Minibinder against a bacterial TIR domain: a residue-by-residue walkthrough

The target is a toll/interleukin-1 receptor (TIR) domain-containing protein from Bacteria, and the chain used here may be only one domain of it. TIR domains are best known as signalling modules in immunity. The binder is a 67-residue minibinder. Everything below, the structures and the verdicts on binding alike, is computed; nobody has measured any of it.

Target sequence: MLKPKIFISHITEEAELAKELKEFIEKRFLKSVDVFASSHEDSIKLGDDWMRSIKTSLNDSKLVMILCSPISIARPWINFEAGAGWLKGVPVIPLCHSGLTPGKLPVPMNSFQGGMLSDDKSIEQLFSRIAELLELDPPDHKDEKFFAVTK

Starting binder sequence: SLLREIVRKMAELLDESGSNSERAIGFVTMMQKVAEEFDEDGSEEDIEVLEELIQELYEKFKEIISQ

Structure prediction before any mutation:
């Protein structure tokens, strides 16, 4: 079986956070998953990579994580991707940061069980859920913590 | 446009179903906003890619709301 793919969907401004999270997940699962970060611009325009990125994440991934901040939740495409994931049966997990909490997520994003990147317990619960969803062994070294400058 | 037409059909299906699903209601509301703000200028090829995606999502929506 090929390694399961996980997508991290994020706005361009949050690319460094997405890279740090991708590397942390891959390390935590001893590279038993492939994590792909998908960067999105401010506006929705035909001919941009966003359509191909959304189609790829929805068709190829076992899980889509969406980085959510006060800035990113205001953009229509990120909410579109969450809804599209739901319709295609792909698990969607909002990951809140920069002061945002899951209770402040807009509809329909607030209907998914999300977590906070600033909360170590949320991160450990995320990894347990990843292992469950992808039918992987539990990650080793549970005392390692996710560190990101913009957490 | 096809996007606006599909969103209208989604809204009609939701209303006819009587569903109180916050997720379904929120998705349709979001799609209506996207349809209002979407820049429709583009190549015929890009329009076809978008239409394929939206039609696929519509079929899935229809399936879910009709359970």
């Amino acid at each position: 079986m090929l390694k399961p793919k996980i997508f991290i969907s994020h706005i361009t401004e949050e690319a460094e956070l997405a890279k740090e999270l991708k590397e942390f997940i891959e390390k935590r699962f001893l590279k038993s998953v492939d994590v792909f970060a998908s960067s999105h611009e401010d506006s929705i325009k035909l001919g941009d990579d966003w359509m191909r990125s959304i189609k790829t994440s929805l068709n190829d991934s076992k899980l889509v994580m969406i980085l959510c901040s006060p800035i990113s939740i205001a953009r229509p495409w990120i909410n579109f991707e969450a809804g599209a994931g739901w319709l295609k049966g792909v698990p969607v997990i909002p990951l809140c940061h920069s002061g945002l909490t899951p209770g402040k997520l807009p509809v329909p994003m607030n209907s998914f069980q999300g977590g906070m990147l600033s909360d170590d317990k949320s991160i450990e619960q995320l990894f347990s859920r990843i292992a469950e969803l992808l039918e992987l062994d539990p990650p080793d070294h549970k005392d390692e913590k996710f560190f990101a400058v913009t957490k | 446009s096809l996007l606006r037409e599909i969103v209208r059909k989604m809204a009609e299906l939701l209303d006819e179903s009587g569903s109180n699903s916050e997720r379904a209601i929120g998705f349709v509301t979001m799609m209506q906003k996207v349809a209002e703000e979407f820049d429709e200028d583009g190549s015929e090829e890009d329009i076809e890619v978008l239409e394929e995606l939206i039609q696929e999502l519509y079929e899935k929506f229809k399936e879910i709301i009709s359970q």

The site on the target is mostly helical and rather greasy. One part runs from Asp48 to Asn59 and includes Trp50, Met51, Arg52 and Lys55. A second runs from Pro76 to Lys88, with Trp77, Asn79, Phe80, Gly83, Ala84, Trp86 and Leu87. The third is the stretch from Val107 to Phe112. So there is a broad nonpolar surface with Phe80 and Leu87 in it, a few positive charges (Arg52, Lys55, Lys88) and some polar spots such as Asn59, Asn79 and Ser111.

The starting binder covers this with its second and third helices. From helix 2, Arg23 reaches Trp86, Ser111 and Phe112, Phe27 sits on Gly83, Trp86 and Leu87, and Phe38 lies against Ile44, Leu46 and Trp50. From helix 3, Leu57 contacts Phe80, Ala84, Leu87 and Lys88, while Glu52 and Glu56 pair with Lys55 and Lys88. Each round below changes the baseline, meaning the best design so far, and is compared with it.

The first round is E52I/I54Y, both on helix 3. Glu52 makes a salt bridge with the target's Lys55, and Ile54 rests on Phe80. Predicted interface score for E52I/I54Y against the target: about equal to that of the baseline, which stays as it is. Ile52 has no lasting contact with the target, so the salt bridge is gone, while Tyr54 still sits on Phe80. Small new contacts from Phe27, Met30 and Val34 may offset the lost charge pair, but the two mutations can't be separated here.

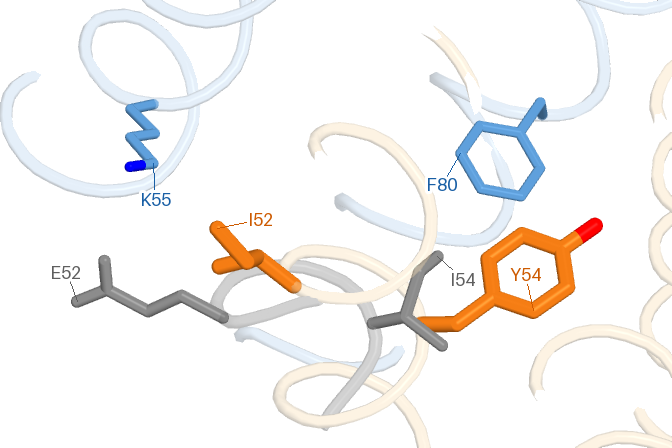
Close-up of E52I/I54Y, old side chains gray and new ones orange, with the target's Lys55 and Phe80 in blue. In every panel, a dashed line is a polar contact in that particular model; the discussion ignores those that don't recur across predictions.

Next is E56L, one turn further along helix 3. Glu56 lies against the target's Lys88 and forms a salt bridge with it. The E56L variant should bind the target about as well as the baseline, so it isn't carried forward. Leu56 can't pair with a lysine and only grazes Lys55. The binder also settles in a slightly different position, with Arg23 now reaching Leu87 and Leu50 reaching Trp77, which possibly makes up for the missing charge pair.

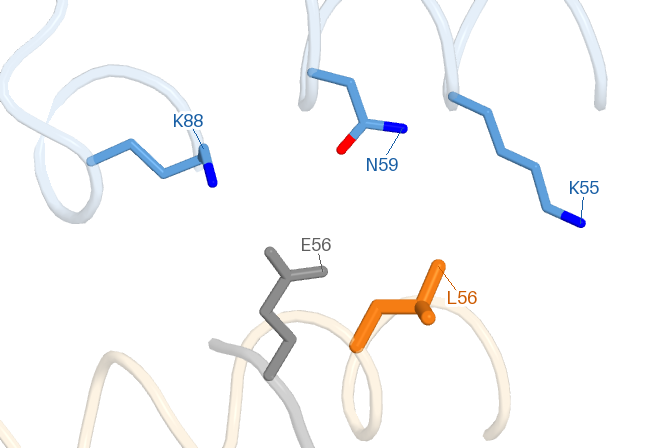
Close-up of E56L with the target's Lys55, Asn59 and Lys88.

The third round is F27Q/L57W. Phe27, on helix 2, covers Gly83, Trp86 and Leu87; Leu57, across from it on helix 3, covers Phe80, Ala84, Leu87 and Lys88. Both therefore share Leu87. Predicted affinity class for F27Q/L57W: severely compromised, and the baseline stands. The model can't place this variant on the target with any confidence, so there are no new contacts to read. Swapping a greasy ring for a polar amide and adding a bulky indole nearby could each hurt, and this round doesn't say which does.

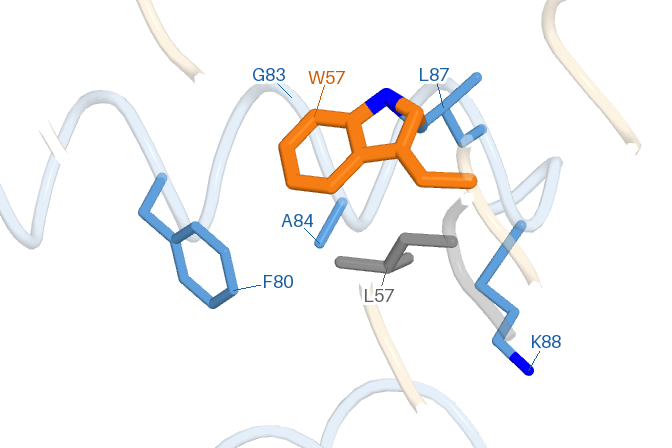
Close-up of L57W with the target's Phe80, Gly83, Ala84, Leu87 and Lys88.

Now I64K, near the end of helix 3. Ile64 sits on Trp86 and Leu87. For the I64K variant, the predicted strength of binding grows by a large margin, and Lys64 becomes part of the baseline. Lys64 touches the same Trp86 and Leu87. Elsewhere, Phe27 picks up Phe80, and Met30 and Lys33 pick up Pro76, while Phe38, Asp46 and Leu50 all let go of Leu46. Those contacts don't really explain so large a gain.

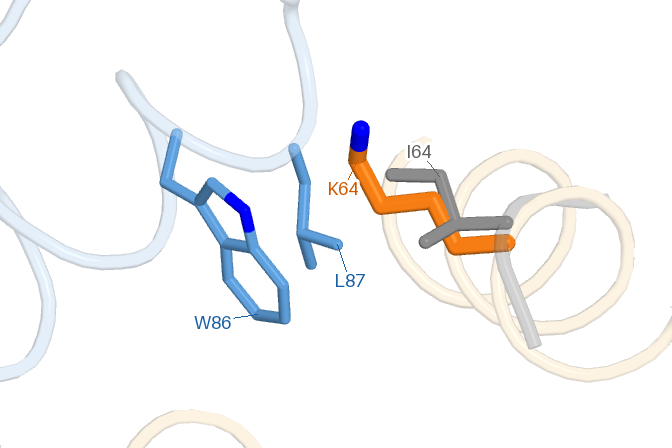
Close-up of I64K with the target's Trp86 and Leu87.

M30N/E37D follows, both on helix 2. Met30 lies on Pro76 and Asn79, and Glu37 makes only marginal contact with Pro76. The predicted verdict on M30N/E37D is improved binding, a clear step though not a huge one, and both mutations join the baseline. Asn30 keeps Pro76 and Asn79, and Asp37 has no lasting contact. Glu56 trades its salt bridge with Lys88 for a hydrogen bond to Asn59. A polar side chain at 30 is a reasonable match for the polar Asn79, but the two mutations arrive together, so the credit can't be assigned.

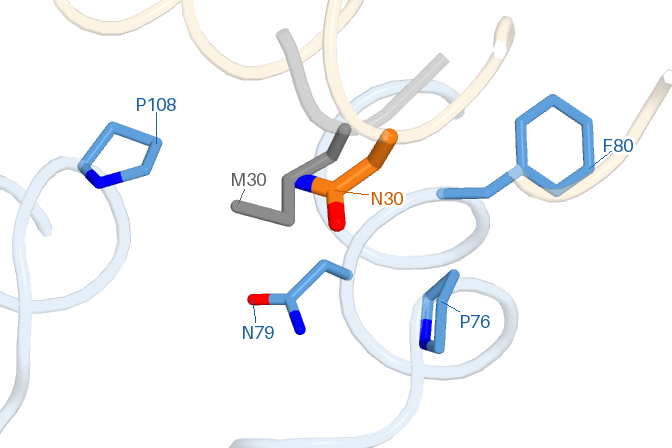
Close-up of M30N with the target's Pro76, Asn79, Phe80 and Pro108.

The next round is F27D/K64F. In the current baseline Phe27 covers Phe80, Gly83 and Leu87, and Lys64 covers Trp86 and Leu87. The F27D/K64F variant looks, in the model, like a much worse binder than the baseline, and it is dropped. Again there is no trustworthy placement, hence no contacts to compare. A negative charge facing Phe80 and Leu87 is a plausible culprit, though Phe64 changes at the same time and may share the blame.

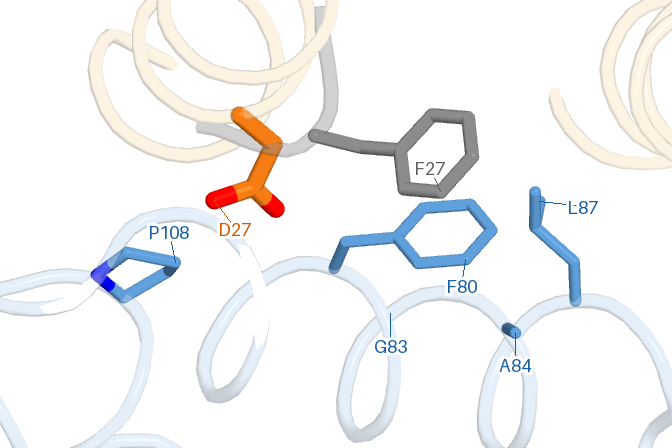
Close-up of F27D, laid onto the earlier design's pose, with the target's Phe80, Gly83, Ala84, Leu87 and Pro108.

G26W is next, one residue before Phe27 on helix 2. Gly26 has no side chain and just brushes Pro108. Interface score for G26W against the target: likely better than that of the baseline, so Trp26 is carried forward. It now packs against Asn79, Ala82, Gly83, Pro108 and Phe112, with a hydrogen bond to Asn79, and Arg23 gains Pro108. The likely reason is size: a large aromatic side chain covers surface that glycine leaves bare.

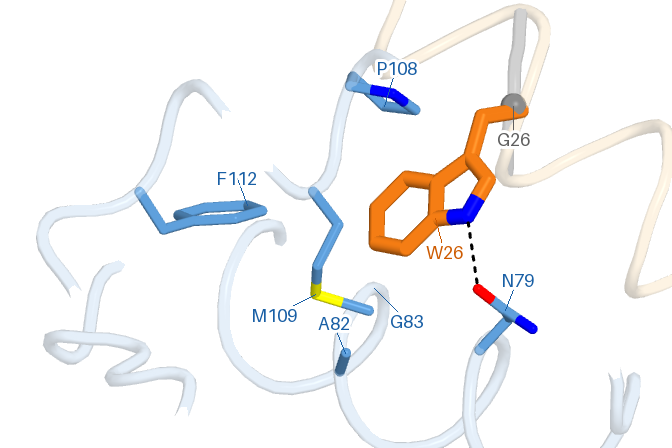
Close-up of G26W with the target's Asn79, Ala82, Gly83, Pro108, Met109 and Phe112.

Then R23Q/N30Q, both on helix 2. Arg23 contacts Trp86, Pro108 and Phe112 and hydrogen-bonds to Ser111, including its backbone. Asn30 touches Pro76 and Asn79. The R23Q/N30Q variant should bind the target far less tightly than the baseline, and it is not kept. Gln23 holds on to Trp86 alone. Gln30 gains a hydrogen bond to Asn79 but loses Pro76, and Trp26 gives up its own hydrogen bond to Asn79 as well as its contact with Phe112. Glutamine is shorter than arginine and uncharged, which fits the lost reach at 23, but position 30 changes too, so the blame stays shared.

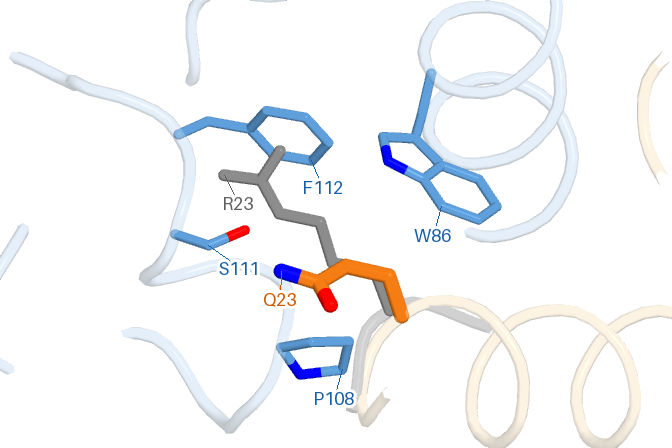
Close-up of R23Q with the target's Trp86, Pro108, Ser111 and Phe112.

F38R moves to the far end of helix 2, where Phe38 sits among Trp50, Met51 and Trp77. Predicted affinity class for F38R: severely compromised, and the baseline is unchanged. Arg38 finds no lasting contact at all, and the binder shifts on the target. Asn30 loses Pro76, Val49 loses Arg52, and Glu52 loses its salt bridge with Arg52. A charged side chain is probably a poor substitute for an aromatic ring in this greasy spot.

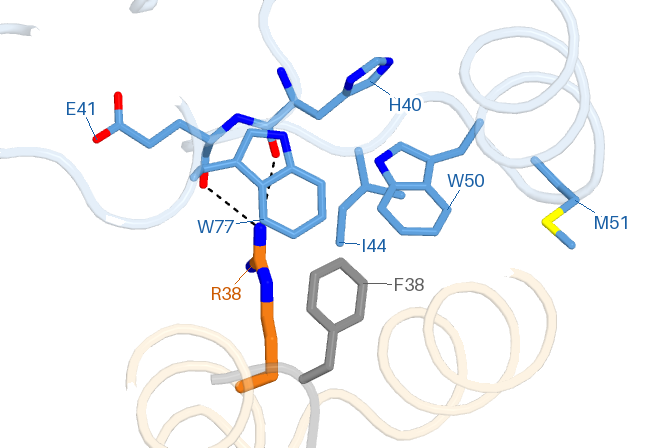
Close-up of F38R with the target's His40, Glu41, Ile44, Trp50, Met51 and Trp77.

F27T changes position 27 on its own. Phe27 is on Phe80, Gly83 and Leu87. For the F27T variant, the predicted strength of binding persists, about level with the baseline, which stays. Thr27 keeps Gly83 and Leu87 and gives up Phe80. Ala24 gains Trp86, Trp26 gains Met109 and Val34 gains Phe80, while Asn30 drops Pro76. The neighbours seem to take up what the smaller side chain gives away.

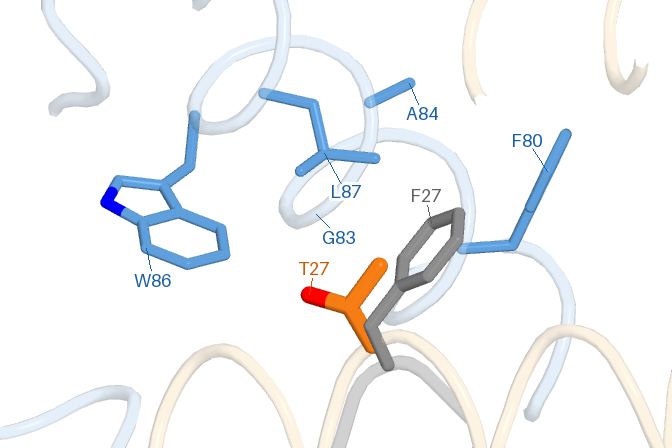
Close-up of F27T with the target's Phe80, Gly83, Ala84, Trp86 and Leu87.

K64A returns to the end of helix 3, where Lys64 lies along Trp86 and Leu87. The predicted verdict on K64A is unchanged binding, near enough, and the mutation isn't adopted. Ala64 still touches Trp86 but no longer Leu87. That suggests neither the length nor the charge of the lysine matters much in this baseline.

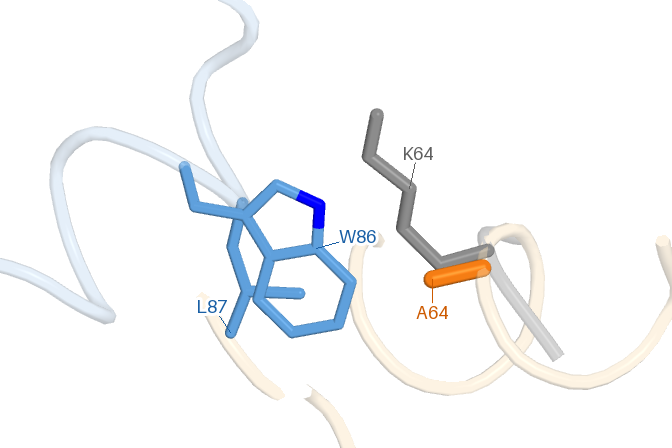
Close-up of K64A with the target's Trp86 and Leu87.

V49I adds a single carbon on helix 3, where Val49 contacts Met51, Arg52 and Lys55. The V49I variant looks, by prediction, like neither a better nor a worse binder than the baseline, give or take, and Val49 stays. Ile49 keeps all three contacts and adds Asp48. One extra carbon against a charged, polar residue probably offers little.

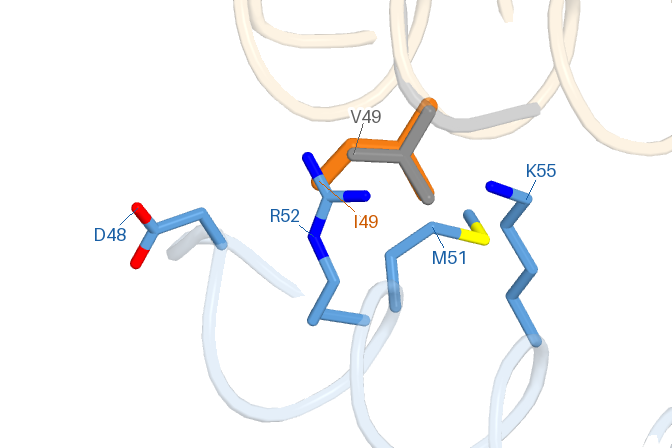
Close-up of V49I with the target's Asp48, Met51, Arg52 and Lys55.

E56D keeps the charge and shortens the side chain. Glu56 now has a salt bridge with Lys55 and a hydrogen bond to Asn59. Interface score for E56D against the target: likely worse than that of the baseline, so Glu56 remains. Asp56 pairs with Lys88 instead and loses both earlier partners, while Lys60 moves onto Lys88. The shorter acid perhaps can't serve Lys55 and Asn59 together.

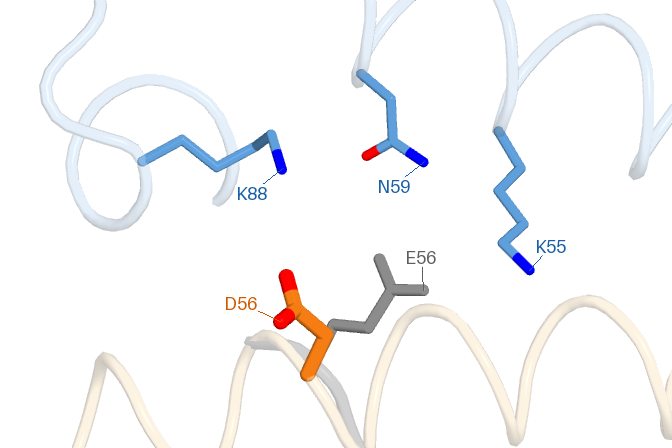
Close-up of E56D with the target's Lys55, Asn59 and Lys88.

K64V is another look at position 64, again starting from a lysine on Trp86 and Leu87. The K64V variant should bind the target about as well as the baseline, and it is left out. Val64 touches the same two residues. A small nonpolar side chain apparently does the same job here as the lysine.

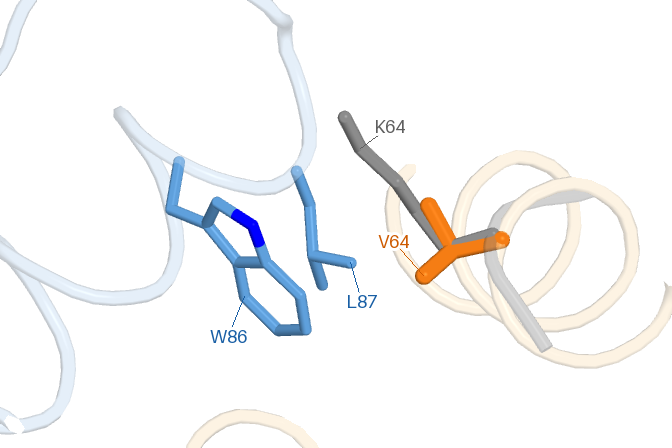
Close-up of K64V with the target's Trp86 and Leu87.

F38S puts a small polar residue where Phe38 meets Trp50, Met51 and Trp77. Predicted affinity class for F38S: severely compromised, and Phe38 stays. Ser38 merely skims Ile44. Asp46 loses Met51, Leu50 loses Phe80, and Glu52 loses its salt bridge with Arg52; a new hydrogen bond from Asn30 to the backbone of Pro76 and a salt bridge from Glu56 to Lys88 don't compensate. Serine is likely too small and too polar to cover those tryptophans.

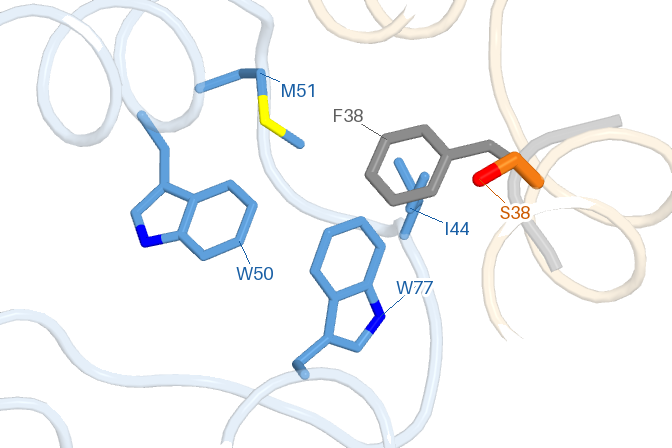
Close-up of F38S with the target's Ile44, Trp50, Met51 and Trp77.

L57E tests the middle of helix 3 alone. Leu57 packs against Phe80, Ala84, Leu87 and Lys88. For the L57E variant, the predicted strength of binding shrinks sharply, and the mutation is rejected. Glu57 keeps Ala84 and Leu87 but loses Phe80 and, despite its negative charge, Lys88 as well. A charged group pressed against nonpolar side chains is the probable problem.

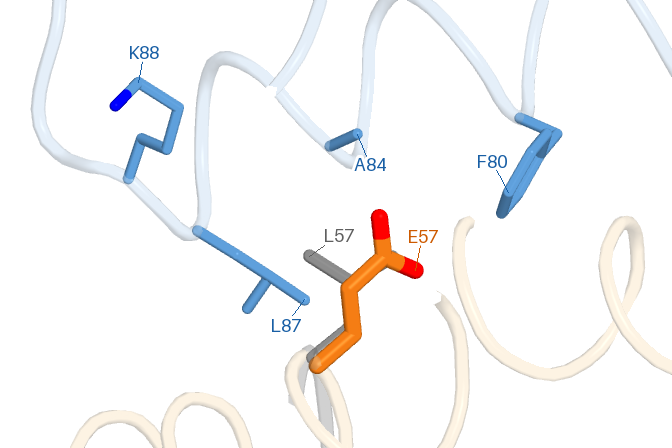
Close-up of L57E with the target's Phe80, Ala84, Leu87 and Lys88.

E22Q/F38M pairs the two ends of helix 2. Glu22 rests on Val107, and Phe38 on Trp50, Met51 and Trp77. The predicted verdict on E22Q/F38M is unchanged binding, roughly, so the baseline holds. Gln22 still sits on Val107. Met38 keeps Met51 and Trp77 but not Trp50, Val34 gains Phe80, and Leu50 loses Trp77. Methionine is also large and nonpolar, which may be why it passes at 38.

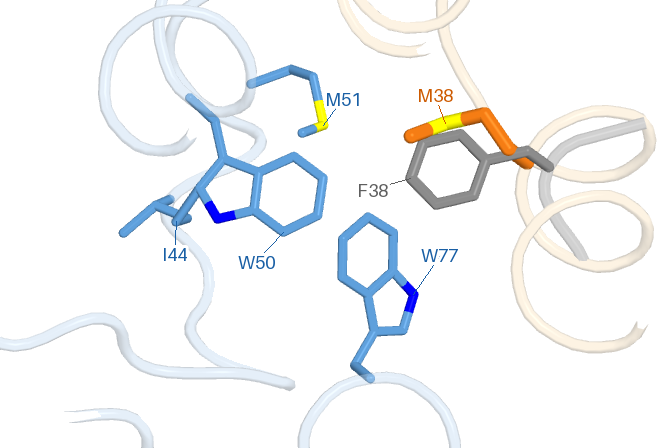
Close-up of F38M with the target's Ile44, Trp50, Met51 and Trp77.

Last comes E22V, again where Glu22 touches Val107. The E22V variant looks, in the model, like neither a better nor a worse binder than the baseline, within a small margin, and it isn't carried forward. Val22 contacts Pro108 instead of Val107. One light contact replaces another at the rim of the site, which fits the flat result.

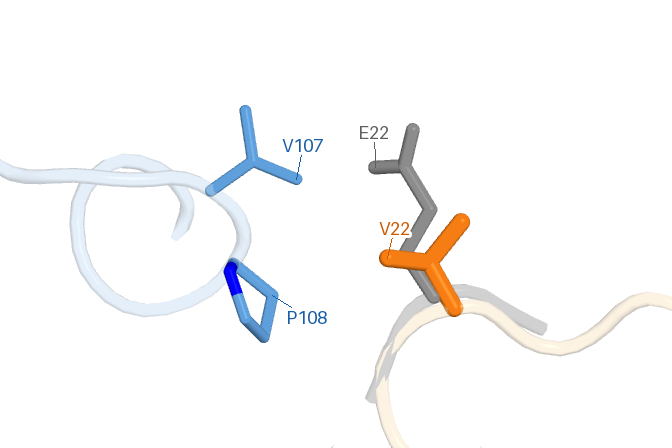
Close-up of E22V with the target's Val107 and Pro108.

That leaves the baseline from the G26W round as the best design overall: the starting binder plus I64K, M30N, E37D and G26W. It is predicted to bind far better than the start, and its modelled interface is a confident one.

Final binder sequence: SLLREIVRKMAELLDESGSNSERAIWFVTNMQKVAEDFDEDGSEEDIEVLEELIQELYEKFKEKISQ

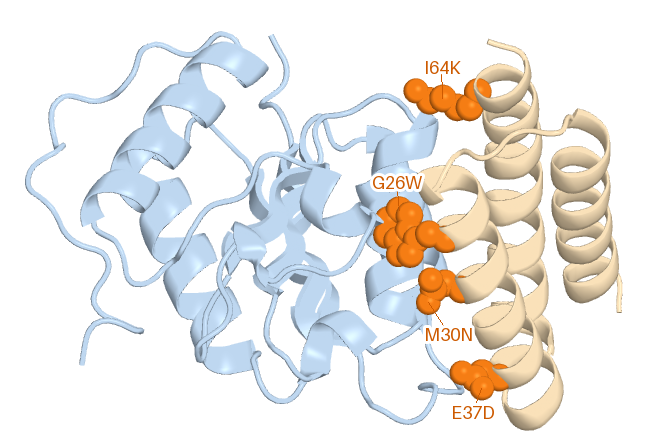
The whole final complex, target pale blue and binder pale orange, with the side chains that differ from the start shown as orange spheres.

So what does this target want from a binder? The predictions favor a large nonpolar side chain at 38, against Trp50, Met51 and Trp77. Phenylalanine serves, methionine appears tolerated (seen only alongside E22Q), and arginine and serine each cost a great deal. They also favor leucine at 57, over Phe80, Ala84 and Leu87. Glutamate there is very costly; tryptophan appears only in a failed pair, so it remains unsettled.

At 26, tryptophan is the clearest single gain with contacts to match, filling the area around Asn79, Gly83, Pro108 and Phe112. Arginine at 23 looks worth keeping for Ser111 and its neighbours, though its only test also changes position 30. Asparagine at 30 comes with an improvement, but shares it with E37D.

Position 27 is more forgiving than its central place suggests, since threonine holds level. Glutamine and aspartate there appear only in failed pairs, so caution about polar or charged groups is sensible but unproven. At 56, glutamate is favored over aspartate in the later baseline, while leucine came out level in the starting one, so the acid helps in some contexts more than others. At 64, lysine beats isoleucine at the start, yet alanine and valine later match lysine, so no particular chemistry stands out. Positions 22 and 49 accept the modest changes tried.

In short, the predictions favor covering the tryptophans, Phe80 and Leu87 with nonpolar bulk, placing acids of the right length near Lys55, and keeping charge away from positions 38 and 57.